# Editing a minibinder against N-(5'-phosphoribosyl)anthranilate isomerase

The target was N-(5'-phosphoribosyl)anthranilate isomerase from a Flavobacteriales bacterium.

Target sequence: MKVKVCGMRTWENIQMVAGASPDYLGFIHYVDSPRDVSKLKMKFVVQSLPENIEPVAVFVNADVDFAQGKIEENGYTHVQLHGNESPEYCRNLMSGVKIIKAFQINKEFDFASLQDYEQVCDYYLFDTSGAEPGGTGKKFDWDLLQKYEGKKPFFLSGGIGEDDVPKIKSLVMPALFAIDVNSKFEIEPAVKDSGMLGVFIKAIRNE

Starting binder: MSSSSGRDLTKEERRLFRDAMFKHPDKSEAVLEKYLGDSDDDEDAGISPQDRLLRQEDDEEAQRIVMEAIRAVQ

This is the structural model for those sequences.
């Protein structure tokens, strides 16, 4: 099981988290996020990562030119599109990077709509945090994911914390590729508790 | 501002930079402090030399500083 840690920002924190050997690190390019890195030069951070860690640029409905520029400038190997980006957007983004298309999962989500993305992205991400009114921290309804019958690998995201380890390990979903974590592992926005992450990653990997 | 004018590090340079920053933090930080640490600007309060590198707008200067850090540990 792969692990992605999203919302990284400061040099020292990135290096400490990299020491816990996640498979992916996410860097958010969205000016409304407290974790935004768009005004920073991430090129040398990316180039300093161990080779086993893939850098992921995260965008939310960004202009294609802006996204392409940030990917080229910083050398990201993966892109996570976390907005309402169309299949056409994904097709036109650029060659040479892996594309993760994120979808917010709720009872209204139509899994048949995923077929429009099948040929234009490499992974899905299913964000189960939901936008329930007053329901932030409503813990996911991973049973909804049983409706996904496709083979495209996906990242499971949305309010995942250390208490979820037993449930994650009990999941029987052949397409589940990775676990994506962020805020539940933070000391404060954009500052991860690397010790807590180290424990989580070892537990997910039975180490 | 200006287009990215610094070159990408080679595969070997990336490895050397990673080693400099992870395995030789005292030497690499001393280089960053030398070129980025002289802050007359109070806006840098509590910002490490490493994070000041992320704010360096001159890509060629940033690359030169990175190469100095590599050189310092070899």
């Amino acid at each position: 099981m792969k692990v992605k840690v999203c919302g990284m920002r400061t040099w020292e924190n990135i290096q400490m988290v990299a020491g816990a050997s996640p498979d992916y690190l996410g860097f958010i390019h969205y000016v409304d996020s407290p974790r935004d890195v768009s005004k920073l030069k991430m090129k040398f951070v990316v180039q300093s990562l161990p080779e086993n860690i893939e850098p992921v640029a995260v965008f939310v409905n960004a202009d294609v030119d802006f996204a392409q520029g940030k990917i080229e400038e910083n050398g990201y190997t993966h892109v996570q599109l976390h907005g309402n980006e169309s299949p056409e957007y994904c097709r036109n983004l650029m060659s040479g990077v892996k594309i993760i298309k994120a979808f917010q999962i709720n009872k209204e989500f139509d899994f048949a709509s995923l077929q429009d993305y099948e040929q234009v992205c490499d992974y899905y991400l299913f964000d189960t945090s939901g936008a329930e009114p007053g329901g932030t921290g409503k813990k996911f309804d991973w049973d909804l994911l049983q409706k996904y019958e496709g083979k495209k690998p996906f990242f499971l995201s949305g309010g995942i914390g250390e208490d979820d380890v037993p449930k994650i390990k009990s999941l029987v979903m052949p397409a589940l590729f990775a676990i994506d974590v962020n805020s539940k592992f933070e000391i404060e926005p954009a500052v991860k508790d690397s010790g807590m992450l180290g424990v989580f990653i070892k537990a997910i990997r039975n180490e | 501002m200006s287009s990215s004018s610094g070159r990408d590090l080679t595969k070997e340079e990336r490895r050397l930079f990673r080693d400099a920053m992870f395995k030789h933090p005292d030497k690499s930080e001393a280089v960053l402090e030398k070129y980025l640490g002289d802050s007359d600007d109070d806006e840098d309060a509590g910002i490490s030399p490493q994070d000041r590198l992320l704010r360096q707008e001159d890509d060629e200067e940033a690359q030169r500083i990175v190469m100095e850090a590599i050189r310092a540990v070899q």

All structures and effects on binding described here were computed, not measured in a laboratory.

## D8A and A62V

The binder's loop residue D8 formed a salt bridge with target K43, and A62, in helix 4, lay against target F44. Predicted binding after these edits was reduced, and the variant could not be placed reliably on the target. Lost charge or crowding by the branched valine could each have been responsible.

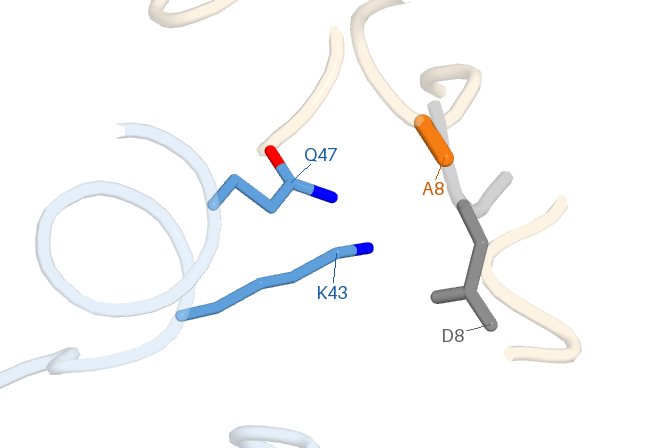
D8A near target K43 and Q47, with the old side chain gray, the new one orange and target residues blue. In every panel, a dashed line is a polar contact in that particular model; some don't hold up in repeat predictions, and the text doesn't count them.

## F22I and E57Q

In binder helix 1, F22 rested on target Q15 and P50, while loop residue E57 only grazed target K41. With these edits, the binder was predicted to hold the target less firmly. Its position became uncertain. Isoleucine may have covered too little of the surface under the ring, although E57Q also removed a charge near a lysine.

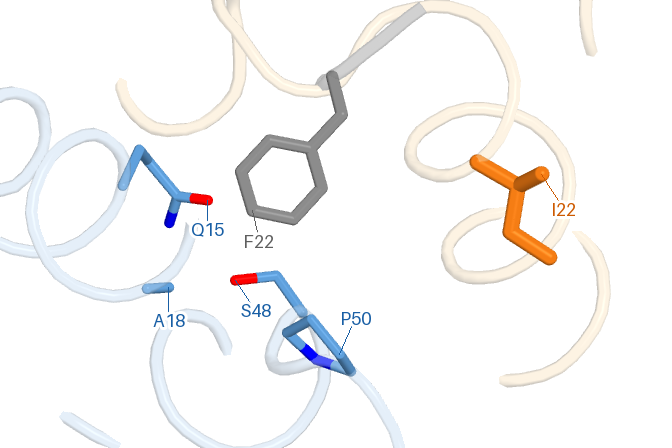
F22I, overlaid on the earlier design's pose, with target Q15, A18, S48 and P50.

## R18F and D51N

Binder R18, in helix 1, lay along target S48, L49 and P50 and hydrogen-bonded to the L49 backbone. D51, in helix 3, touched target T10 and hydrogen-bonded to the backbone of target W11. Relative to the working design, still the starting sequence, the modelled interaction was weaker. No dependable complex emerged. Phenylalanine cannot make arginine's side-chain hydrogen bonds and asparagine is a weaker acceptor than aspartate, so either site might have suffered.

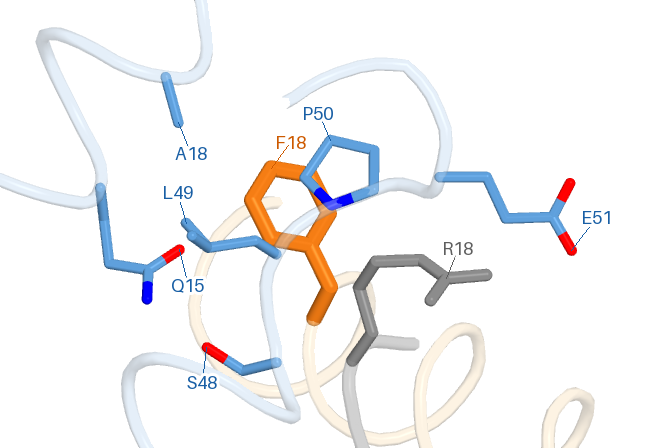
R18F with target Q15, A18, S48, L49, P50 and E51.

## F22L and D51L

These edits put leucine in place of both the binder's ring on target Q15 and P50 and its aspartate beside target T10 and W11. The prediction was a worse binder. Its placement was unresolved, perhaps because leucine offered less surface at position 22 and no hydrogen-bonding group at position 51.

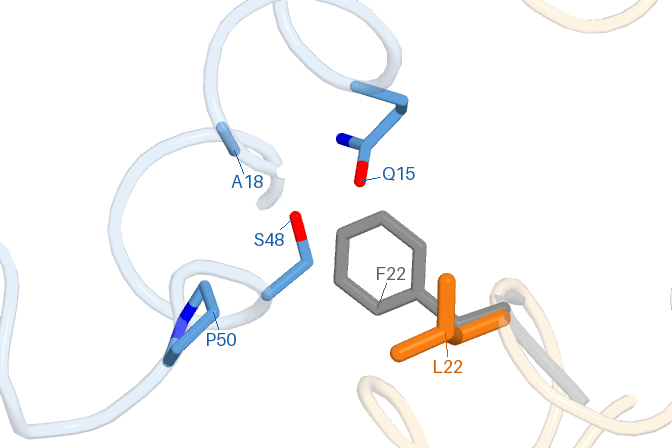
F22L, overlaid on the earlier design's pose, with target Q15, A18, S48 and P50.

## D8N and D51A

Here the binder gave up the carboxylates that met target K43 and the backbone of target W11. Computed binding was reduced, with no trustworthy arrangement of the chains. Every replacement of D51 had now fared poorly, suggesting that its carboxylate mattered, though it was never changed alone.

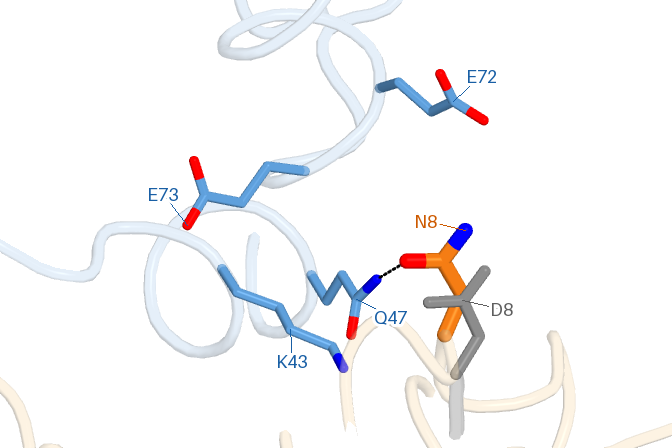
D8N with target K43, Q47, E72 and E73.

## F17Y and M21F

In binder helix 1, F17 contacted target W11, F44 and S48, and M21 touched W11. The variant was predicted to hold the target about as firmly, and was not kept.

Y17 retained those contacts, reached target Q47 and hydrogen-bonded to the F44 backbone, while F21 stayed on W11. Binder L53 gained F44, but L9 lost it, and both the D8 salt bridge and the R18 hydrogen bond disappeared. Gains and losses plausibly cancelled.

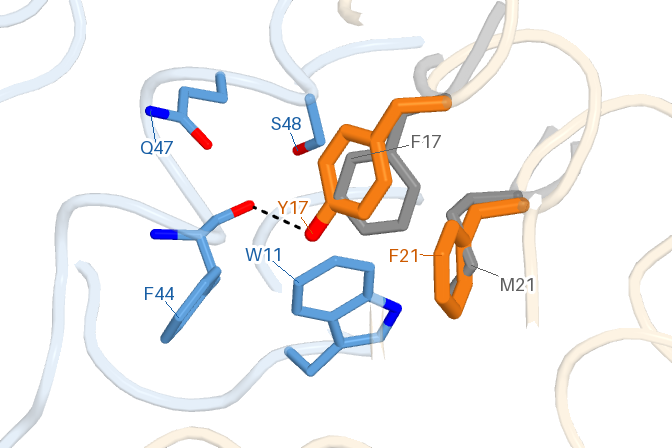
F17Y and M21F with target W11, F44, Q47 and S48.

## R14T and Q50M

Binder R14, in helix 1, leaned on target Q47, and Q50, in helix 3, on target W11. The modelled interaction was neither stronger nor weaker, so the working design stood.

Both new residues kept the same partners, suggesting that neither contact needed the original polar tip. Binder F17 and L54 lost touch with W11, and L54 picked up target F44.

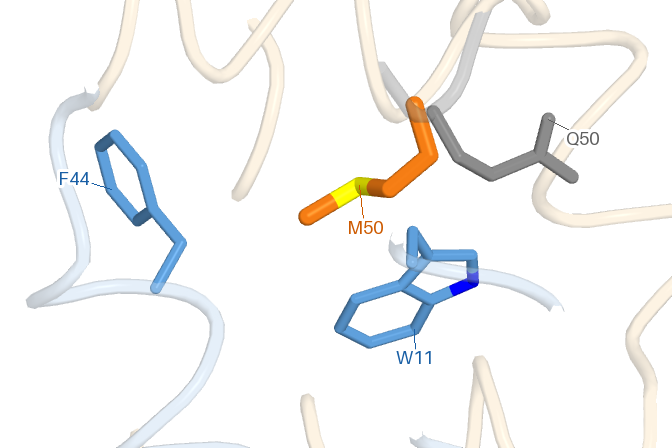
Q50M with target W11 and F44.

## L9W and F22H

The binder's loop residue L9 nestled against target F44 and Q47, and F22 covered target Q15 and P50. These edits gave a worse binder in the prediction, without a reliable bound position. Tryptophan may have been too bulky at position 9, or histidine too small and polar at position 22.

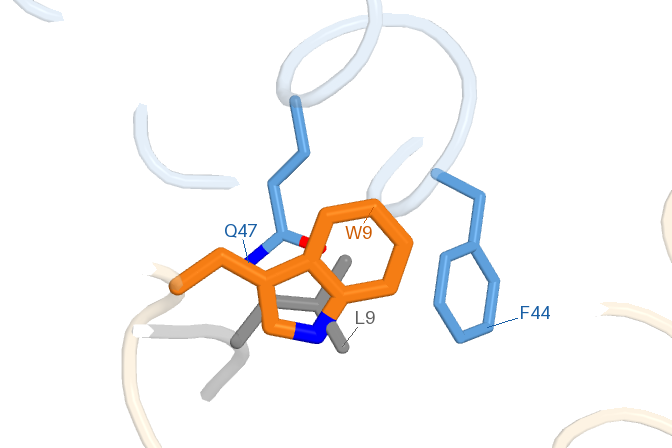
L9W with target F44 and Q47.

## R18L and V66S

Binder R18 ran along target S48 to P50, and V66, in helix 4, touched target F44. Predicted binding fell, and the complex could not be modelled with confidence. Leucine removed a hydrogen-bond donor and serine put a polar group beside an aromatic ring, either of which could have been costly.

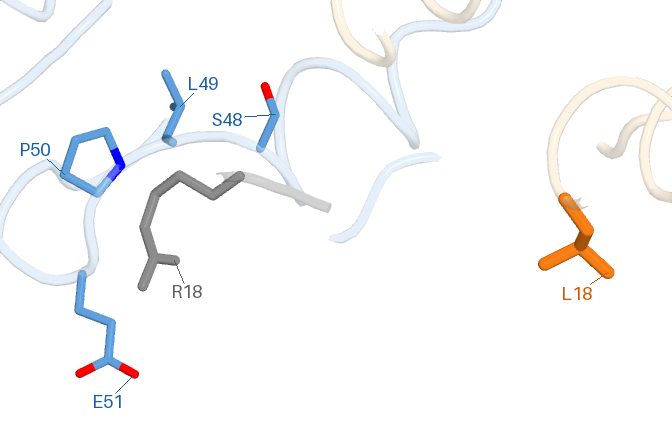
R18L, overlaid on the earlier design's pose, with target S48, L49, P50 and E51.

## F17L and Q50V

Binder F17 spanned target W11, F44 and S48, while Q50 also met W11. With these edits, the binder was predicted to hold the target more firmly, and the variant became the working design.

L17 kept F44 and S48 but released W11, and V50 stayed on W11. Binder F22 and D51 now also lay against W11, and F22 reached target A18. The smaller side chains may have let their neighbors settle around the tryptophan. The D8 salt bridge was lost, so it appeared dispensable.

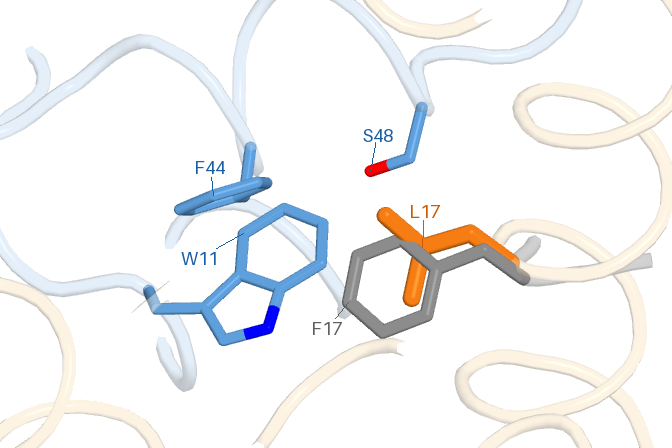
F17L with target W11, F44 and S48.

## F22W and Q63Y

Binder F22 now contacted target W11, Q15, A18 and P50. Q63, in helix 4, hydrogen-bonded to target K43 and touched F44. Relative to the working design, the computed interaction was far stronger, and both edits were carried forward.

W22 kept the phenylalanine's partners and added target S48, hydrogen-bonding to its backbone, whereas Y63 merely brushed F44. Tryptophan offers a broader ring and an NH donor, making it the likelier source of the gain, although the edits were not separated.

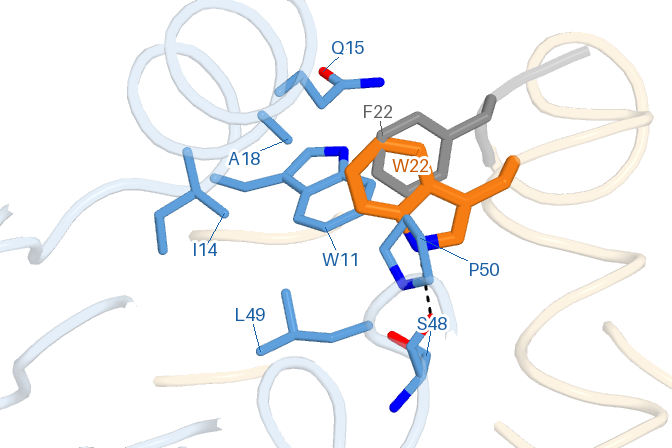
F22W with target W11, I14, Q15, A18, S48, L49 and P50.

## L53F and R55H

In binder helix 3, L53 sat against target F44 and R55 skimmed target L40. The result was a worse binder by prediction, and it was set aside.

F53 stayed on F44, H55 settled against L40, the D8 salt bridge returned, and binder D51 hydrogen-bonded to the backbone of target E12. These added contacts did not explain the decline.

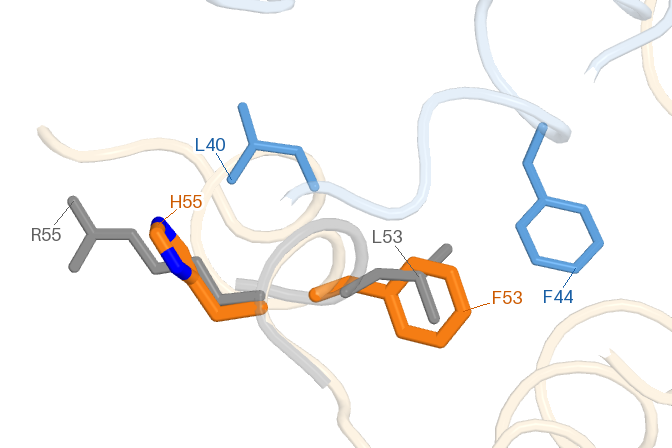
L53F and R55H with target L40 and F44.

## L17F and V66F

Binder L17 touched target F44 and S48, and V66 met F44 from helix 4. Predicted binding after these edits was sharply reduced.

F66 contacted F44, but the restored F17 touched only S48, and binder L53 lost F44 too. Backbone hydrogen bonds appeared from binder L9 to target Q47 and from binder M21 to target Q15. The added rings may have crowded the space around F44 and displaced other side chains from it.

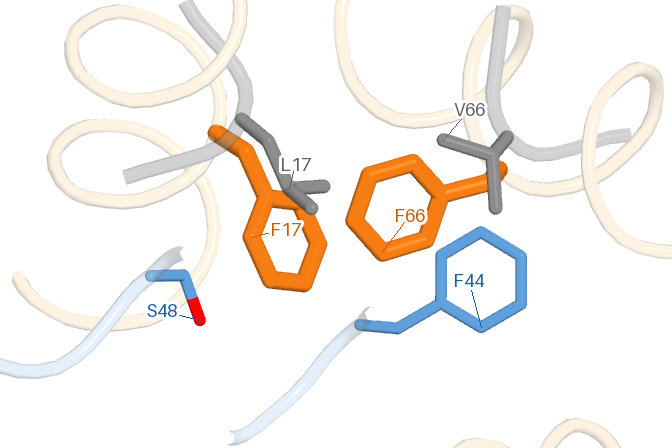
L17F and V66F with target F44 and S48.

## L17H and I47Y

Binder L17 lay on target F44 and S48, while the binder's loop residue I47 had no consistent target partner. The variant was expected to hold the target less firmly and was dropped.

H17 kept F44 and hydrogen-bonded to S48, and Y47 found no lasting contact. Binder R55 met target L40 and the D8 salt bridge reappeared. Partly burying a polar imidazole may have cost more than its hydrogen bond returned, though an indirect effect of Y47 remained possible.

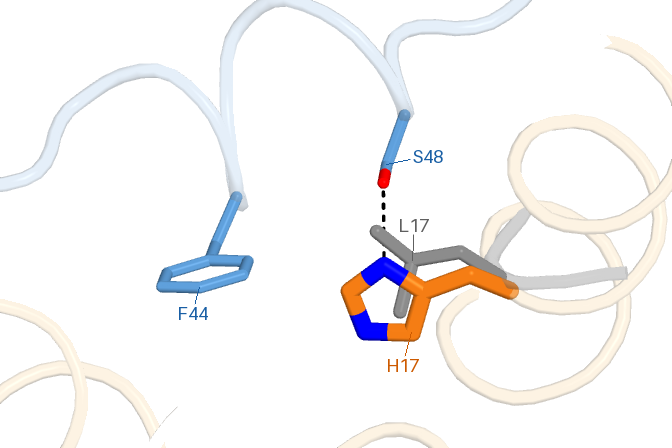
L17H with target F44 and S48.

## L9F and Q56L

Both edits fell in binder loops, where L9 touched target F44 and Q47 and Q56 made only glancing contact with target K41. The modelled interaction was stronger, and this variant became the working design.

F9 added target K43 and a backbone hydrogen bond with Q47, while L56 made a backbone hydrogen bond with K41. Binder M21 reached F44, and W22 gained target L49 and a further hydrogen bond to S48. The phenyl ring probably fitted this surface well, and either edit may have helped seat the loops.

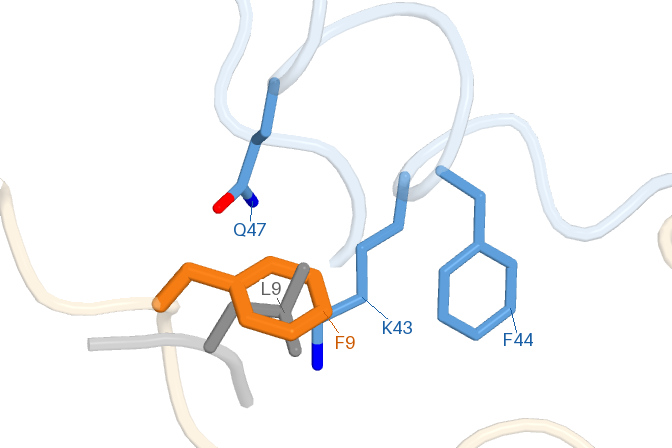
L9F with target K43, F44 and Q47.

## D42E and Y63F

The binder's loop residue D42 made no persistent target contact, and Y63 lightly touched target F44. No real change in binding was predicted, so neither edit was kept.

E42 likewise found no steady partner, and F63 only brushed target K43 and F44. The tyrosine hydroxyl apparently contributed little.

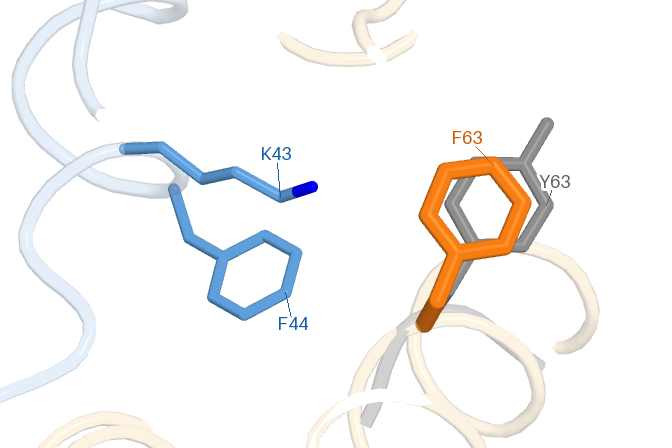
Y63F with target K43 and F44.

## The final design

The best design overall carried L9F, F17L, F22W, Q50V, Q56L and Q63Y. It was predicted to bind far better than the starting sequence, with a confidently modelled interface.

Final binder: MSSSSGRDFTKEERRLLRDAMWKHPDKSEAVLEKYLGDSDDDEDAGISPVDRLLRLEDDEEAYRIVMEAIRAVQ

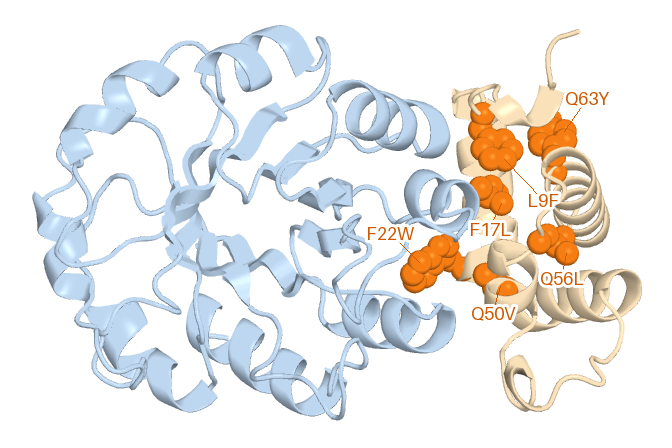
The final complex, with the target pale blue, the binder pale orange and side chains that differ from the start as orange spheres.

## What this target wants from a binder

The predictions favored nonpolar cover for target W11 and F44, supported by hydrogen bonds to the target's backbone. Because edits came in pairs, each single-residue preference remains an inference.

At binder position 22 they favored tryptophan, which spanned target W11, Q15, A18 and S48 to P50 and hydrogen-bonded to S48. Variants with isoleucine, leucine or histidine there fared worse. Around target F44, they favored phenylalanine at binder position 9 and aliphatic residues at 53, 54, 62 and 66. Leucine suited nearby position 17, M21 touched both target rings, and V50 helped cover W11.

Among the binder's polar residues, the predictions favored keeping D51 against the W11 backbone and R18, which ended in a salt bridge with target E51. Binder D59 paired with target K41, and binder positions 54 and 56 made backbone hydrogen bonds to that lysine, but its pairing with D59 was never tested by an edit.

They argued against extra bulk at positions 53, 62 and 66, tryptophan at 9, and polar residues such as H17 or S66 beside target F44. Extra contacts alone were a poor guide: the salt bridge from binder D8 to target K43 vanished in a variant predicted to bind better and returned in variants predicted to bind worse.